# Nanobody mutations against a Morganellaceae SH3 domain-containing protein

A loop proline, followed by a glycine and a glutamate, marks the site examined on this SH3 domain-containing protein from Morganellaceae. All structures and outcomes here were computed by structure prediction, and binding was never measured.

Target sequence: MRKFIVTKKHISEFPNPINFNKGDTISIGDEYVGDEGWDNWIYCNFNEIQGFVPKQLIDFIDNNQGVANEDYTAHELCVAPGELLFSSRELNNWIWAKNENNEKGWVPLSNVSEIIE

Starting nanobody: QVQLVESGGGLVQPGGSLRLSCAASGFTSEKSVDGWFRQDPGKEREFVAALIRSGNLKAYADSVKGRFTISRDNAKNTLYLQMNNPKPEDTAVYYCARIFYSYSDGIAYSIEYWGQGTQVTVSS

Computed backbone of the complex, before any changes:
């Protein structure tokens, strides 16, 4: 399990994160046209909740639908500089992190630095 | 409460070395982090290196790994940044910081103390 220190504050901007389980059929929304570095993300809809999903997690049926190949939540962890985080997963320049209160969520890799011993 | 004073900046040639010092005084805790950040004019301040949990754990920005070393002299309450093999892109104002974090209602927050900065210029 990798250790990180937060080097820049991150505040979640998505109060209602999209989530689904492996095998769920996911609707593909409008194509994302956004900032550099988001090429591996796709805007999706599931259970009336919209959000960005890593393309790697979707087995596409066509341009409008796909099947989730694993469980996913877009929930982000709000973090402050100096905070210690633990992670074993990195995807599209984000880490799935746990803080010292056992709260979990996505944090941008650019907002953390890996701790060496 | 917390006071930080940097020194040791100046002009250095590529391939040389320079050691920055940060005289630190005041409050500290188990969750405090002492570190170095730097800033070019017109750019955001960026992380360089940190000592975590009383100096047993270290973190470095990828751009300085293998070249810079952070350390602390506990007897002198002084944080150091040893800059070996500096490059022109290391030119910046370097800031010493002491950062505390805590949780309130599950939300993390930080309190940050900063020095006034010291200029490092790496000649090209």
């Amino acid at each position: 399990m990798r250790k990180f220190i937060v080097t820049k504050k991150h505040i979640s901007e998505f109060p209602n994160p999209i989530n689904f389980n492996k095998g769920d059929t996911i609707s593909i929304g409008d194509e994302y046209v956004g900032d550099e570095g988001w090429d591996n993300w796709i805007y999706c809809n599931f259970n009336e909740i919209q959000g960005f999903v890593p393309k790697q997690l979707i087995d596409f049926i066509d341009n409008n639908q796909g099947v989730a190949n694993e469980d996913y939540t877009a929930h982000e962890l709000c973090v402050a500089p100096g905070e210690l985080l633990f992670s074993s997963r990195e995807l599209n320049n984000w880490i799935w992190a746990k803080n010292e209160n056992n709260e979990k969520g996505w944090v941008p890799l650019s907002n953390v630095s890996e701790i060496i011993e | 409460q917390v006071q930080l004073v940097e020194s040791g900046g100046g002009l250095v040639q590529p391939g040389g070395s320079l050691r920055l010092s940060c005289a630190a005084s005041g409050f500290t805790s188990e969750k405090s982090v002492d570190g170095w950040f730097r800033q070019d004019p017109g750019k955001e301040r960026e992380f360089v290196a940190a000592l975590i949990r009383s100096g047993n754990l270290k973190a470095y920005a990828d751009s300085v790994k293998g070249r810079f070393t952070i350390s602390r002299d506990n007897a002198k309450n002084t944080l150091y940044l040893q800059m070996n093999n500096p490059k022109p892109e290391d030119t910046a104002v370097y800031y010493c910081a002491r950062i505390f974090y805590s949780y309130s209602d599950g939300i993390a927050y930080s309190i940050e103390y900063w020095g006034q900065g010291t200029q490092v210029t790496v000649s090209s």

Residues are numbered sequentially along each chain, not by an antibody scheme. In the starting model, the binder's CDR3 lay across target P81, G82 and E83 and reached N99 through N101. CDR2 met the hydrophobic target residues I5 and I115, while framework F47 rested against target T7 and S113. Each round was compared with the reference, the best design up to that point.

## Round 1: I52M/S110L

Predicted binding was much weaker with I52M in CDR2 and S110L in CDR3. Binder I52 had sat against target I5 and I115, and the small S110 against target P81. The variant could not be placed reliably, so crowding by the longer methionine or bulkier leucine remained only a possibility. The starting design stayed the reference.

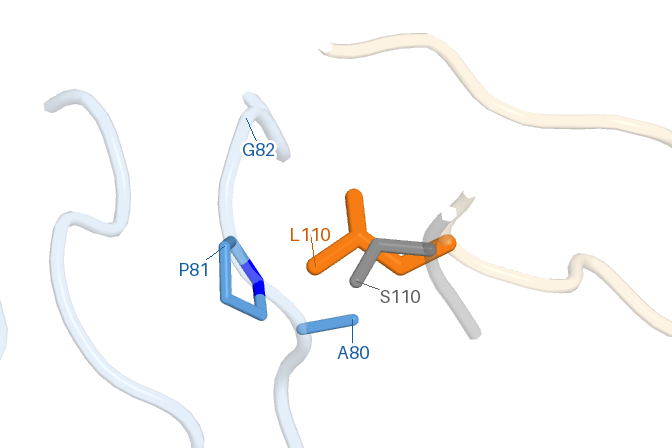
S110L is overlaid on the reference pose near target A80, P81 and G82, with the old side chain gray, the new one orange and target residues blue. Each close-up shows one of several predicted models, with close polar atoms joined by dashes; only those that persist from model to model count as bonds in the text.

## Round 2: T28V/L57E

With T28V in CDR1 and L57E in CDR2, the modelled interaction got stronger. Binder L57 had rested against target I115 and E117. The glutamate kept those contacts and added a salt bridge to target K3, although it also brought a negative charge close to E117. Binder position 28 made no lasting contact as either residue, so the salt bridge was the likelier source of the gain, apparently outweighing any repulsion. Both mutations were carried forward.

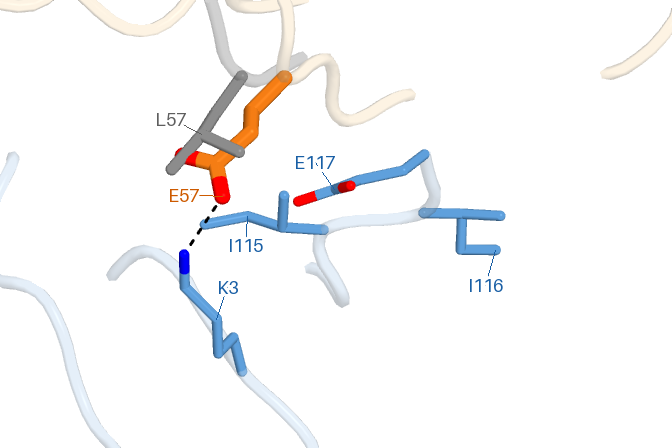
L57E is shown with target K3, I115, I116 and E117.

## Round 3: Y101H/Y103S

The CDR3 pair Y101H/Y103S was predicted to be strongly deleterious. Histidine preserved the contacts of binder Y101 with target G82 and E83 but lost its hydrogen bond to E100. Binder Y103 had hydrogen-bonded to target E83 and lain against E83, N99 and N101, whereas serine only grazed N101. Shrinking both rings probably left too much of this surface uncovered, despite a new contact between binder Y60 and target I116.

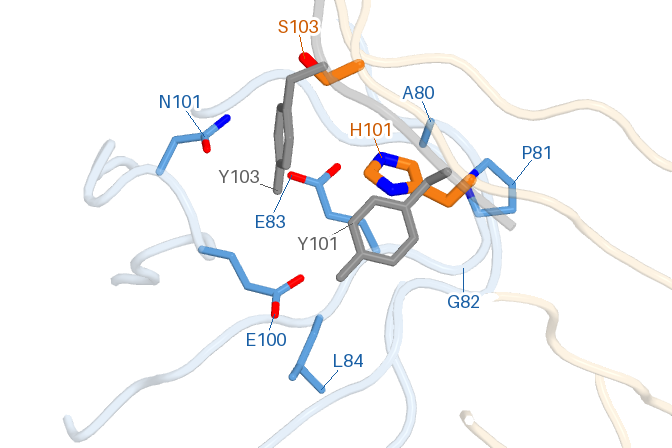
Y101H/Y103S is shown with target G82, E83, E100 and N101.

## Round 4: K31V/E57L/A59G

Predicted affinity fell sharply with K31V in CDR1 and E57L/A59G in CDR2. Binder K31 had formed a salt bridge with target E100, and binder E57 another with target K3, which hydrophobic replacements cannot do. Glycine also removed the methyl group of A59, a residue that had rested against target S113 and I115. No dependable complex emerged, and the three losses could not be separated.

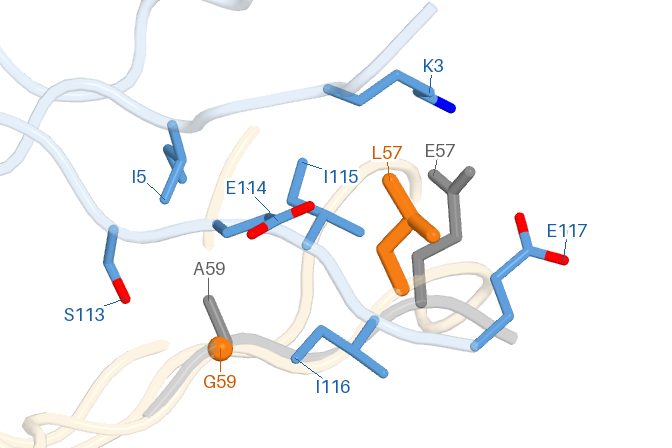
E57L/A59G is overlaid on the reference pose near target K3, S113, I115 and E117.

## Round 5: Y101N/G106A

The CDR3 variant Y101N/G106A was predicted to bind more weakly. The asparagine stayed against target G82 and E83 and hydrogen-bonded to the backbone of P81 and E83, but lacked the tyrosine's bond to E100. Binder Y103 also lost contact with target N99. Binder position 106 only brushed target N101 and E103 before and after, which pointed to the missing ring as the likelier cause.

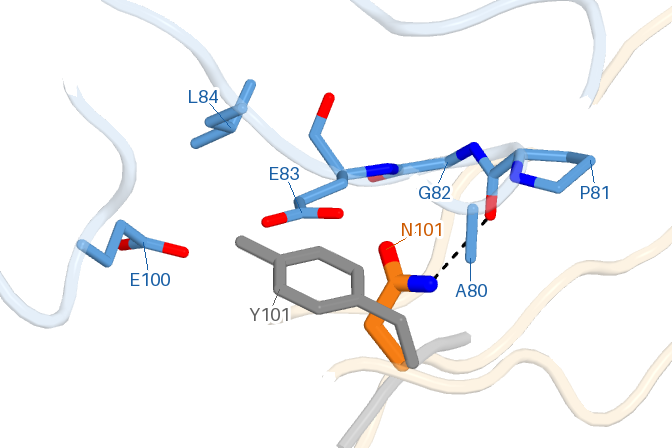
Y101N is shown with target P81, G82, E83 and E100.

## Round 6: Y103N/E112M

Y103N/E112M, both in CDR3, was predicted to be neutral and was not carried forward. Asparagine gave up the tyrosine's close contacts and its hydrogen bond to target E83. Binder V33 lost target I5, and binder Y101 lost its bond to target E100. In return, methionine settled against target P81, which the glutamate had hardly reached, and binder Y60 met target I116. A nonpolar side chain suits a proline ring, so gains and losses may have cancelled.

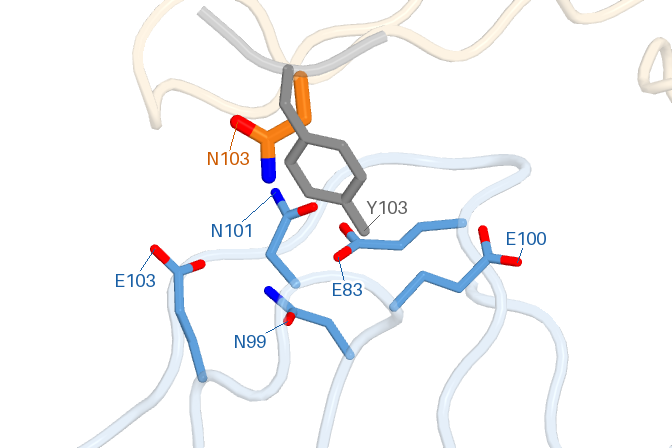
Y103N is shown with target E83, N99, E100, N101 and E103.

## Round 7: Y101M/Y103R/S110R

The modelled interaction got far weaker with the CDR3 mutations Y101M/Y103R/S110R. They removed both tyrosines from the surface around target E83 and E100, along with a serine that had hydrogen-bonded to the backbone of target P81. Arginine might seem suited to such an acidic area, but it is much larger than serine and shaped differently from tyrosine. The binder's position was too uncertain to assign new contacts.

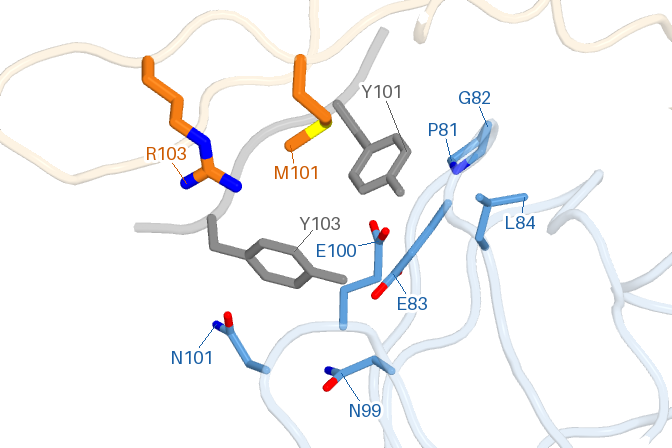
Y101M/Y103R is overlaid on the reference pose near target G82, E83, N99 and E100.

## Round 8: K31Y/Y101Q/Y109V

Combining K31Y in CDR1 with Y101Q/Y109V in CDR3 made predicted binding much weaker. The model found no convincing arrangement for the complex. Binder Y109 had only skimmed target A80, so the more plausible losses were the charge of K31 and the hydroxyl-bearing ring of Y101, both of which had engaged target E100.

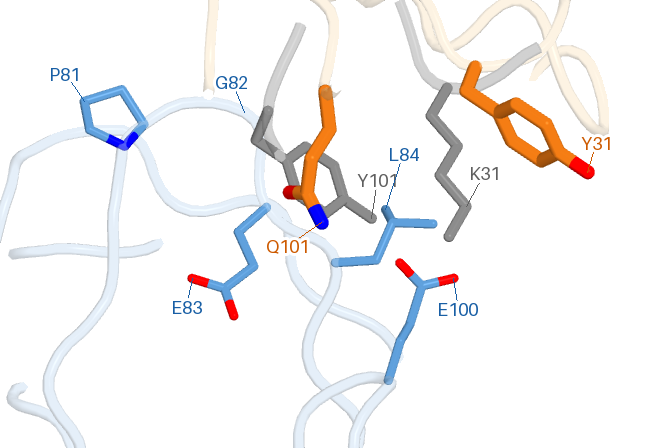
K31Y/Y101Q is overlaid on the reference pose near target G82, E83 and E100.

## Round 9: I52H/A108P/Y109E

Predicted affinity rose with I52H in CDR2 and A108P/Y109E in CDR3. Binder A108 had made only glancing contact with target A80 and E83, whereas proline fitted against C78, V79, A80 and E83. Its ring adds nonpolar surface and restricts the backbone, which may have steadied CDR3. Binder Y103 also gained contact with target E100.

Histidine kept the contacts of binder I52 with target I5 and L84 but lost I115, and binder E57 no longer rested against target E117. Binder position 109 stayed at the fringe of target A80. Proline thus offered the clearest explanation, though it was not tested alone. All three mutations entered the reference.

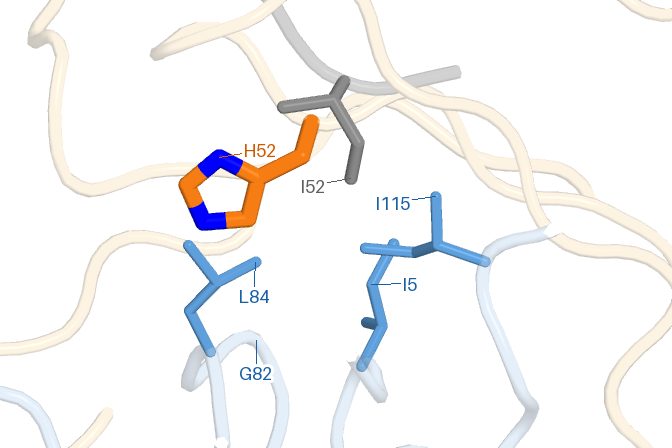
I52H is shown with target I5, G82, L84 and I115.

## Round 10: Y101L/S110G

Against the new reference, the CDR3 variant Y101L/S110G was predicted to bind far more weakly. Binder Y101 had covered target G82, E83 and E100 and hydrogen-bonded to E100, while binder S110 had bonded to the backbone of target P81. Neither replacement has a hydroxyl, and glycine may also have loosened the loop. There was no trustworthy pose in which to check this.

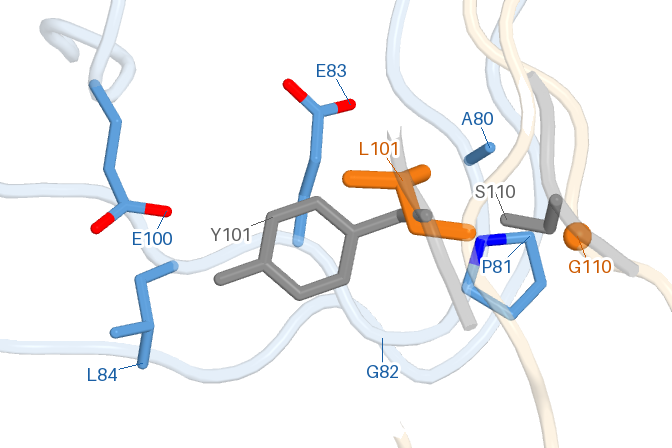
Y101L/S110G is shown with target P81, G82, E83 and E100.

## Round 11: N56R/Y101P/S102F

N56R in CDR2 together with Y101P/S102F in CDR3 was predicted to be deleterious. Proline still met target G82 and E83 but no longer E100. Binder Y103 gained a hydrogen bond to target N99, yet lost its close fit against E83 and N99 and its bond to the E100 backbone, suggesting a reshaped loop. The arginine only grazed target E117, and the phenylalanine found no lasting partner.

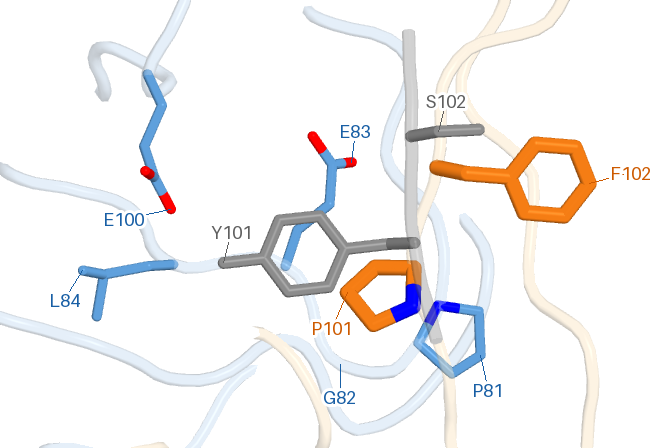
Y101P/S102F is shown with target P81, G82, E83 and E100.

## Round 12: N56R/K58R

The CDR2 pair N56R/K58R weakened the modelled interaction. Binder position 56 had no stable contact before or after. Binder K58 had lain loosely along target E114 through E117, and its replacement formed a main-chain hydrogen bond with target I116. That would ordinarily be favorable, so the contacts did not explain the result.

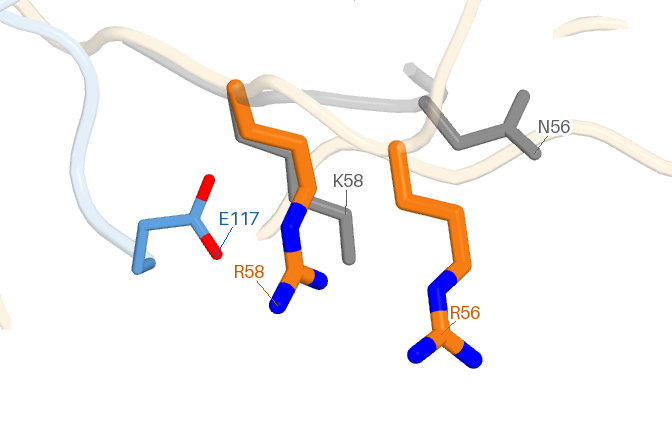
N56R/K58R is shown with target E117.

## Round 13: Y101H/Y103R/P108A

Predicted affinity fell steeply with Y101H/Y103R/P108A in CDR3. The arginine formed salt bridges with target E83 and E103 and bonded to the C78 backbone, while the histidine bonded to the G82 backbone. However, both lost the tyrosines' contacts with target E100, as did binder K31 its salt bridge. Alanine covered only target V79 and A80, and binder V33 and H52 both lost target I5. The new charge pairs apparently could not repay losses spread across the interface.

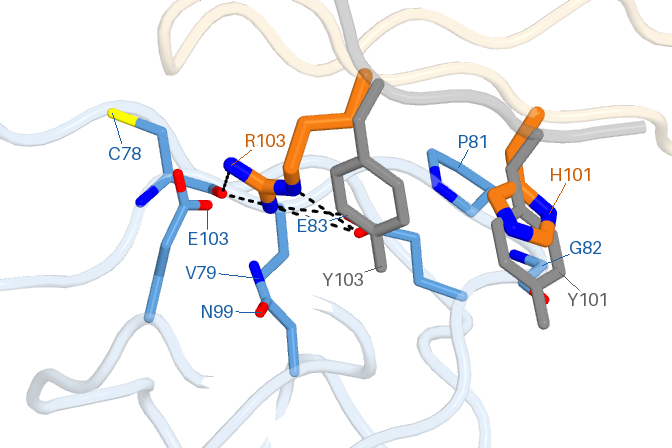
Y101H/Y103R is shown with target C78, G82, E83 and E103.

## Round 14: I99V/P108A/E112K

The CDR3 set I99V/P108A/E112K was predicted to be highly deleterious. Binder I99 had leaned against target P81, and binder P108 against target C78 through A80 and E83. Both were trimmed, while E112K reversed a charge at the edge of target P81. Reduced cover of this nonpolar loop was a plausible cause, but the variant's placement was unresolved.

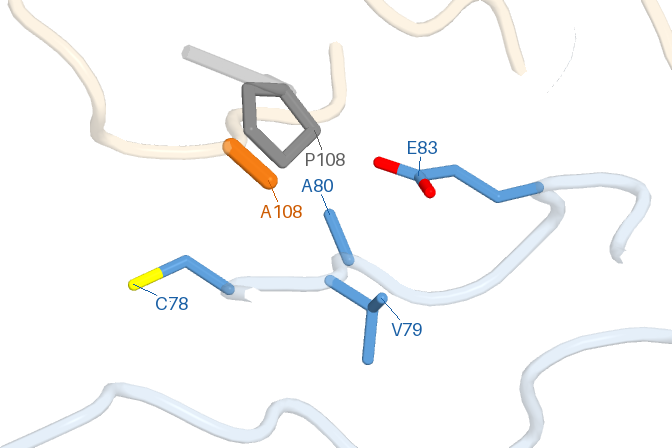
P108A is shown with target C78, V79, A80 and E83.

## Round 15: N56R/E112F

Predicted binding was weaker with N56R in CDR2 and E112F in CDR3. Phenylalanine made closer contact with target P81 than glutamate had, but binder V33 and H52 lost target I5, and binder Y103 lost its bond to the target E100 backbone. The bulky ring may have shifted the binder, since the V33 contact also vanished in the E112M variant. The arginine made no lasting contact, although its presence in rounds 11 and 12 meant it could not be cleared.

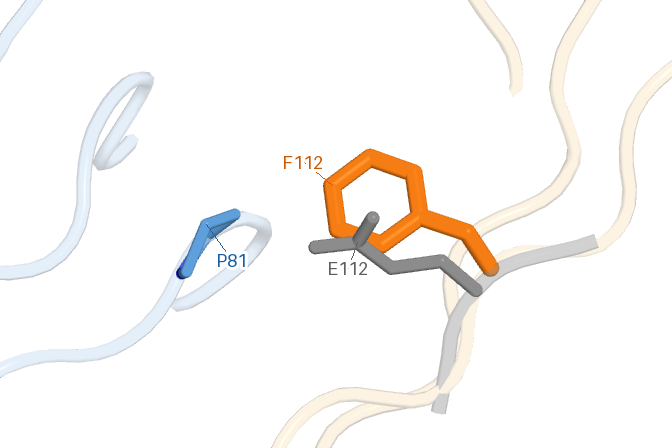
E112F is shown with target P81.

## Round 16: H52P/Y101W

With H52P in CDR2 and Y101W in CDR3, the nanobody was predicted to bind much more weakly. Binder H52 had sat against target I5 and L84, and proline may have distorted its backbone. Tryptophan is aromatic, but it is larger than tyrosine and lacks a hydroxyl to offer target E100. Without a reliable model of the complex, either change could have been responsible.

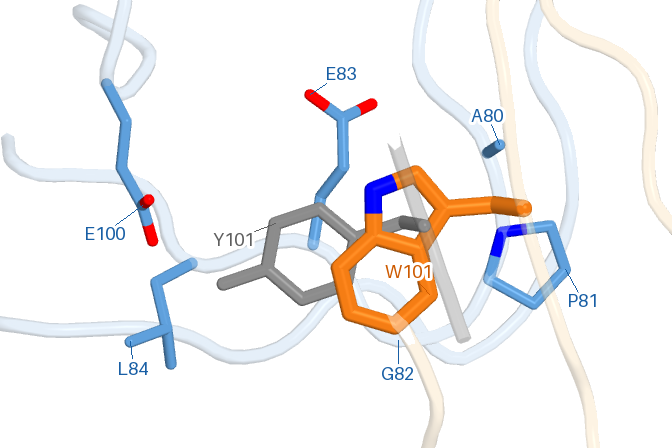
Y101W is shown with target G82, E83, L84 and E100.

## Round 17: A59N/G106S

A59N in CDR2 with G106S in CDR3 greatly weakened the modelled interaction. Binder A59 had fitted against target S113 and I115, where a larger, polar amide may have lacked room. Binder G106 had scarcely met target N101 and E103, though glycine can matter for loop shape. The variant gave no credible pose to distinguish these ideas.

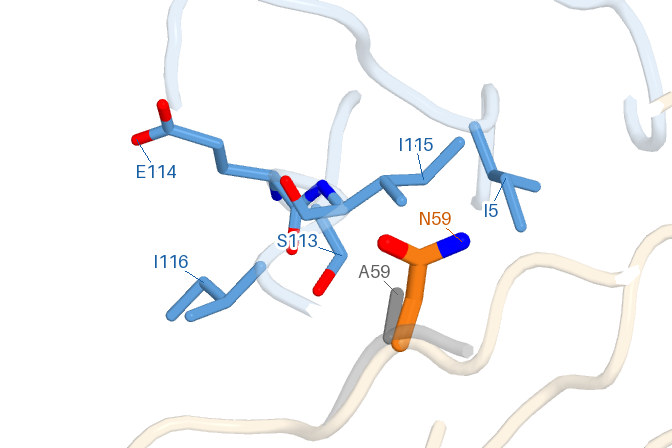
A59N is overlaid on the reference pose near target I5, S113 and I115.

## Round 18: V33I/P108W

V33I in CDR1 and P108W in CDR3 brought a large fall in predicted affinity. Binder V33 had nestled against target I5 and G82, and binder P108 against target C78 through A80 and E83. Both mutations added bulk at existing contacts, and tryptophan also removed proline's backbone constraint. Crowding was plausible, but the binder could not be positioned with any certainty.

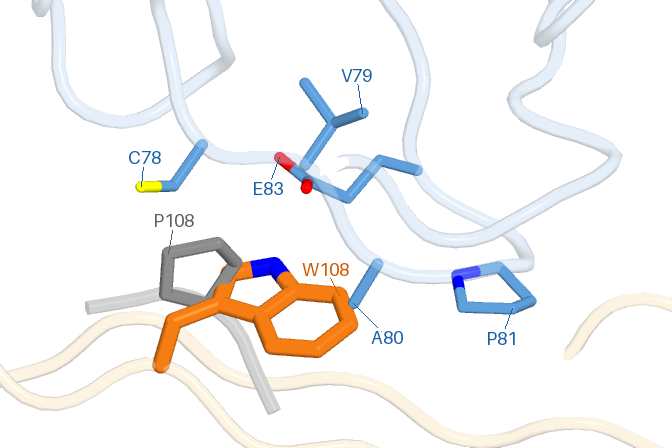
P108W is overlaid on the reference pose near target C78, V79, A80 and E83.

## The resulting design: T28V/I52H/L57E/A108P/Y109E

The best design was the round 9 variant, which included the round 2 mutations. It was predicted to bind more tightly than the starting nanobody, and its interface was modelled with confidence.

Final sequence: QVQLVESGGGLVQPGGSLRLSCAASGFVSEKSVDGWFRQDPGKEREFVAALHRSGNEKAYADSVKGRFTISRDNAKNTLYLQMNNPKPEDTAVYYCARIFYSYSDGIPESIEYWGQGTQVTVSS

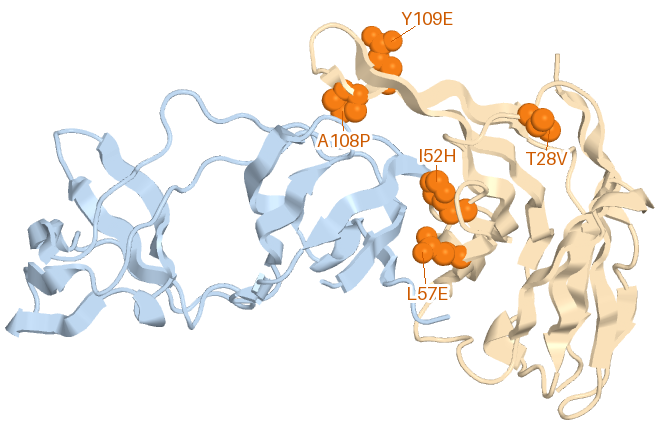
The whole final complex is shown with the target pale blue, the binder pale orange and the side chains that differ from the start as orange spheres.

## What this target wants from a binder

Along the target loop from C78 to P81, the predictions favored a close, largely nonpolar fit: proline at binder position 108, isoleucine at 99, and a small serine at 110 to bond with the backbone. Around the acidic target residues E83 and E100, they favored binder K31 for a salt bridge and tyrosines at 101 and 103 for broad contact combined with hydrogen bonding. Every variant lacking Y101 had weaker predicted binding, whereas Y103 was replaced once without net cost, alongside E112M.

Across the rest of the site, the favored binder set V33 and H52 against target I5, the small A59 against target S113 and I115, and a glutamate at 57 opposite target K3. Framework F47 and Y60 supported it at target S113.

The predictions disfavored variants that stripped these tyrosines or salt bridges, resized the snug side chains at binder positions 33, 59, 99, 108 and 110, or introduced arginine, even when it found acidic partners. Because every round combined mutations, these preferences remain inferences about the individual positions.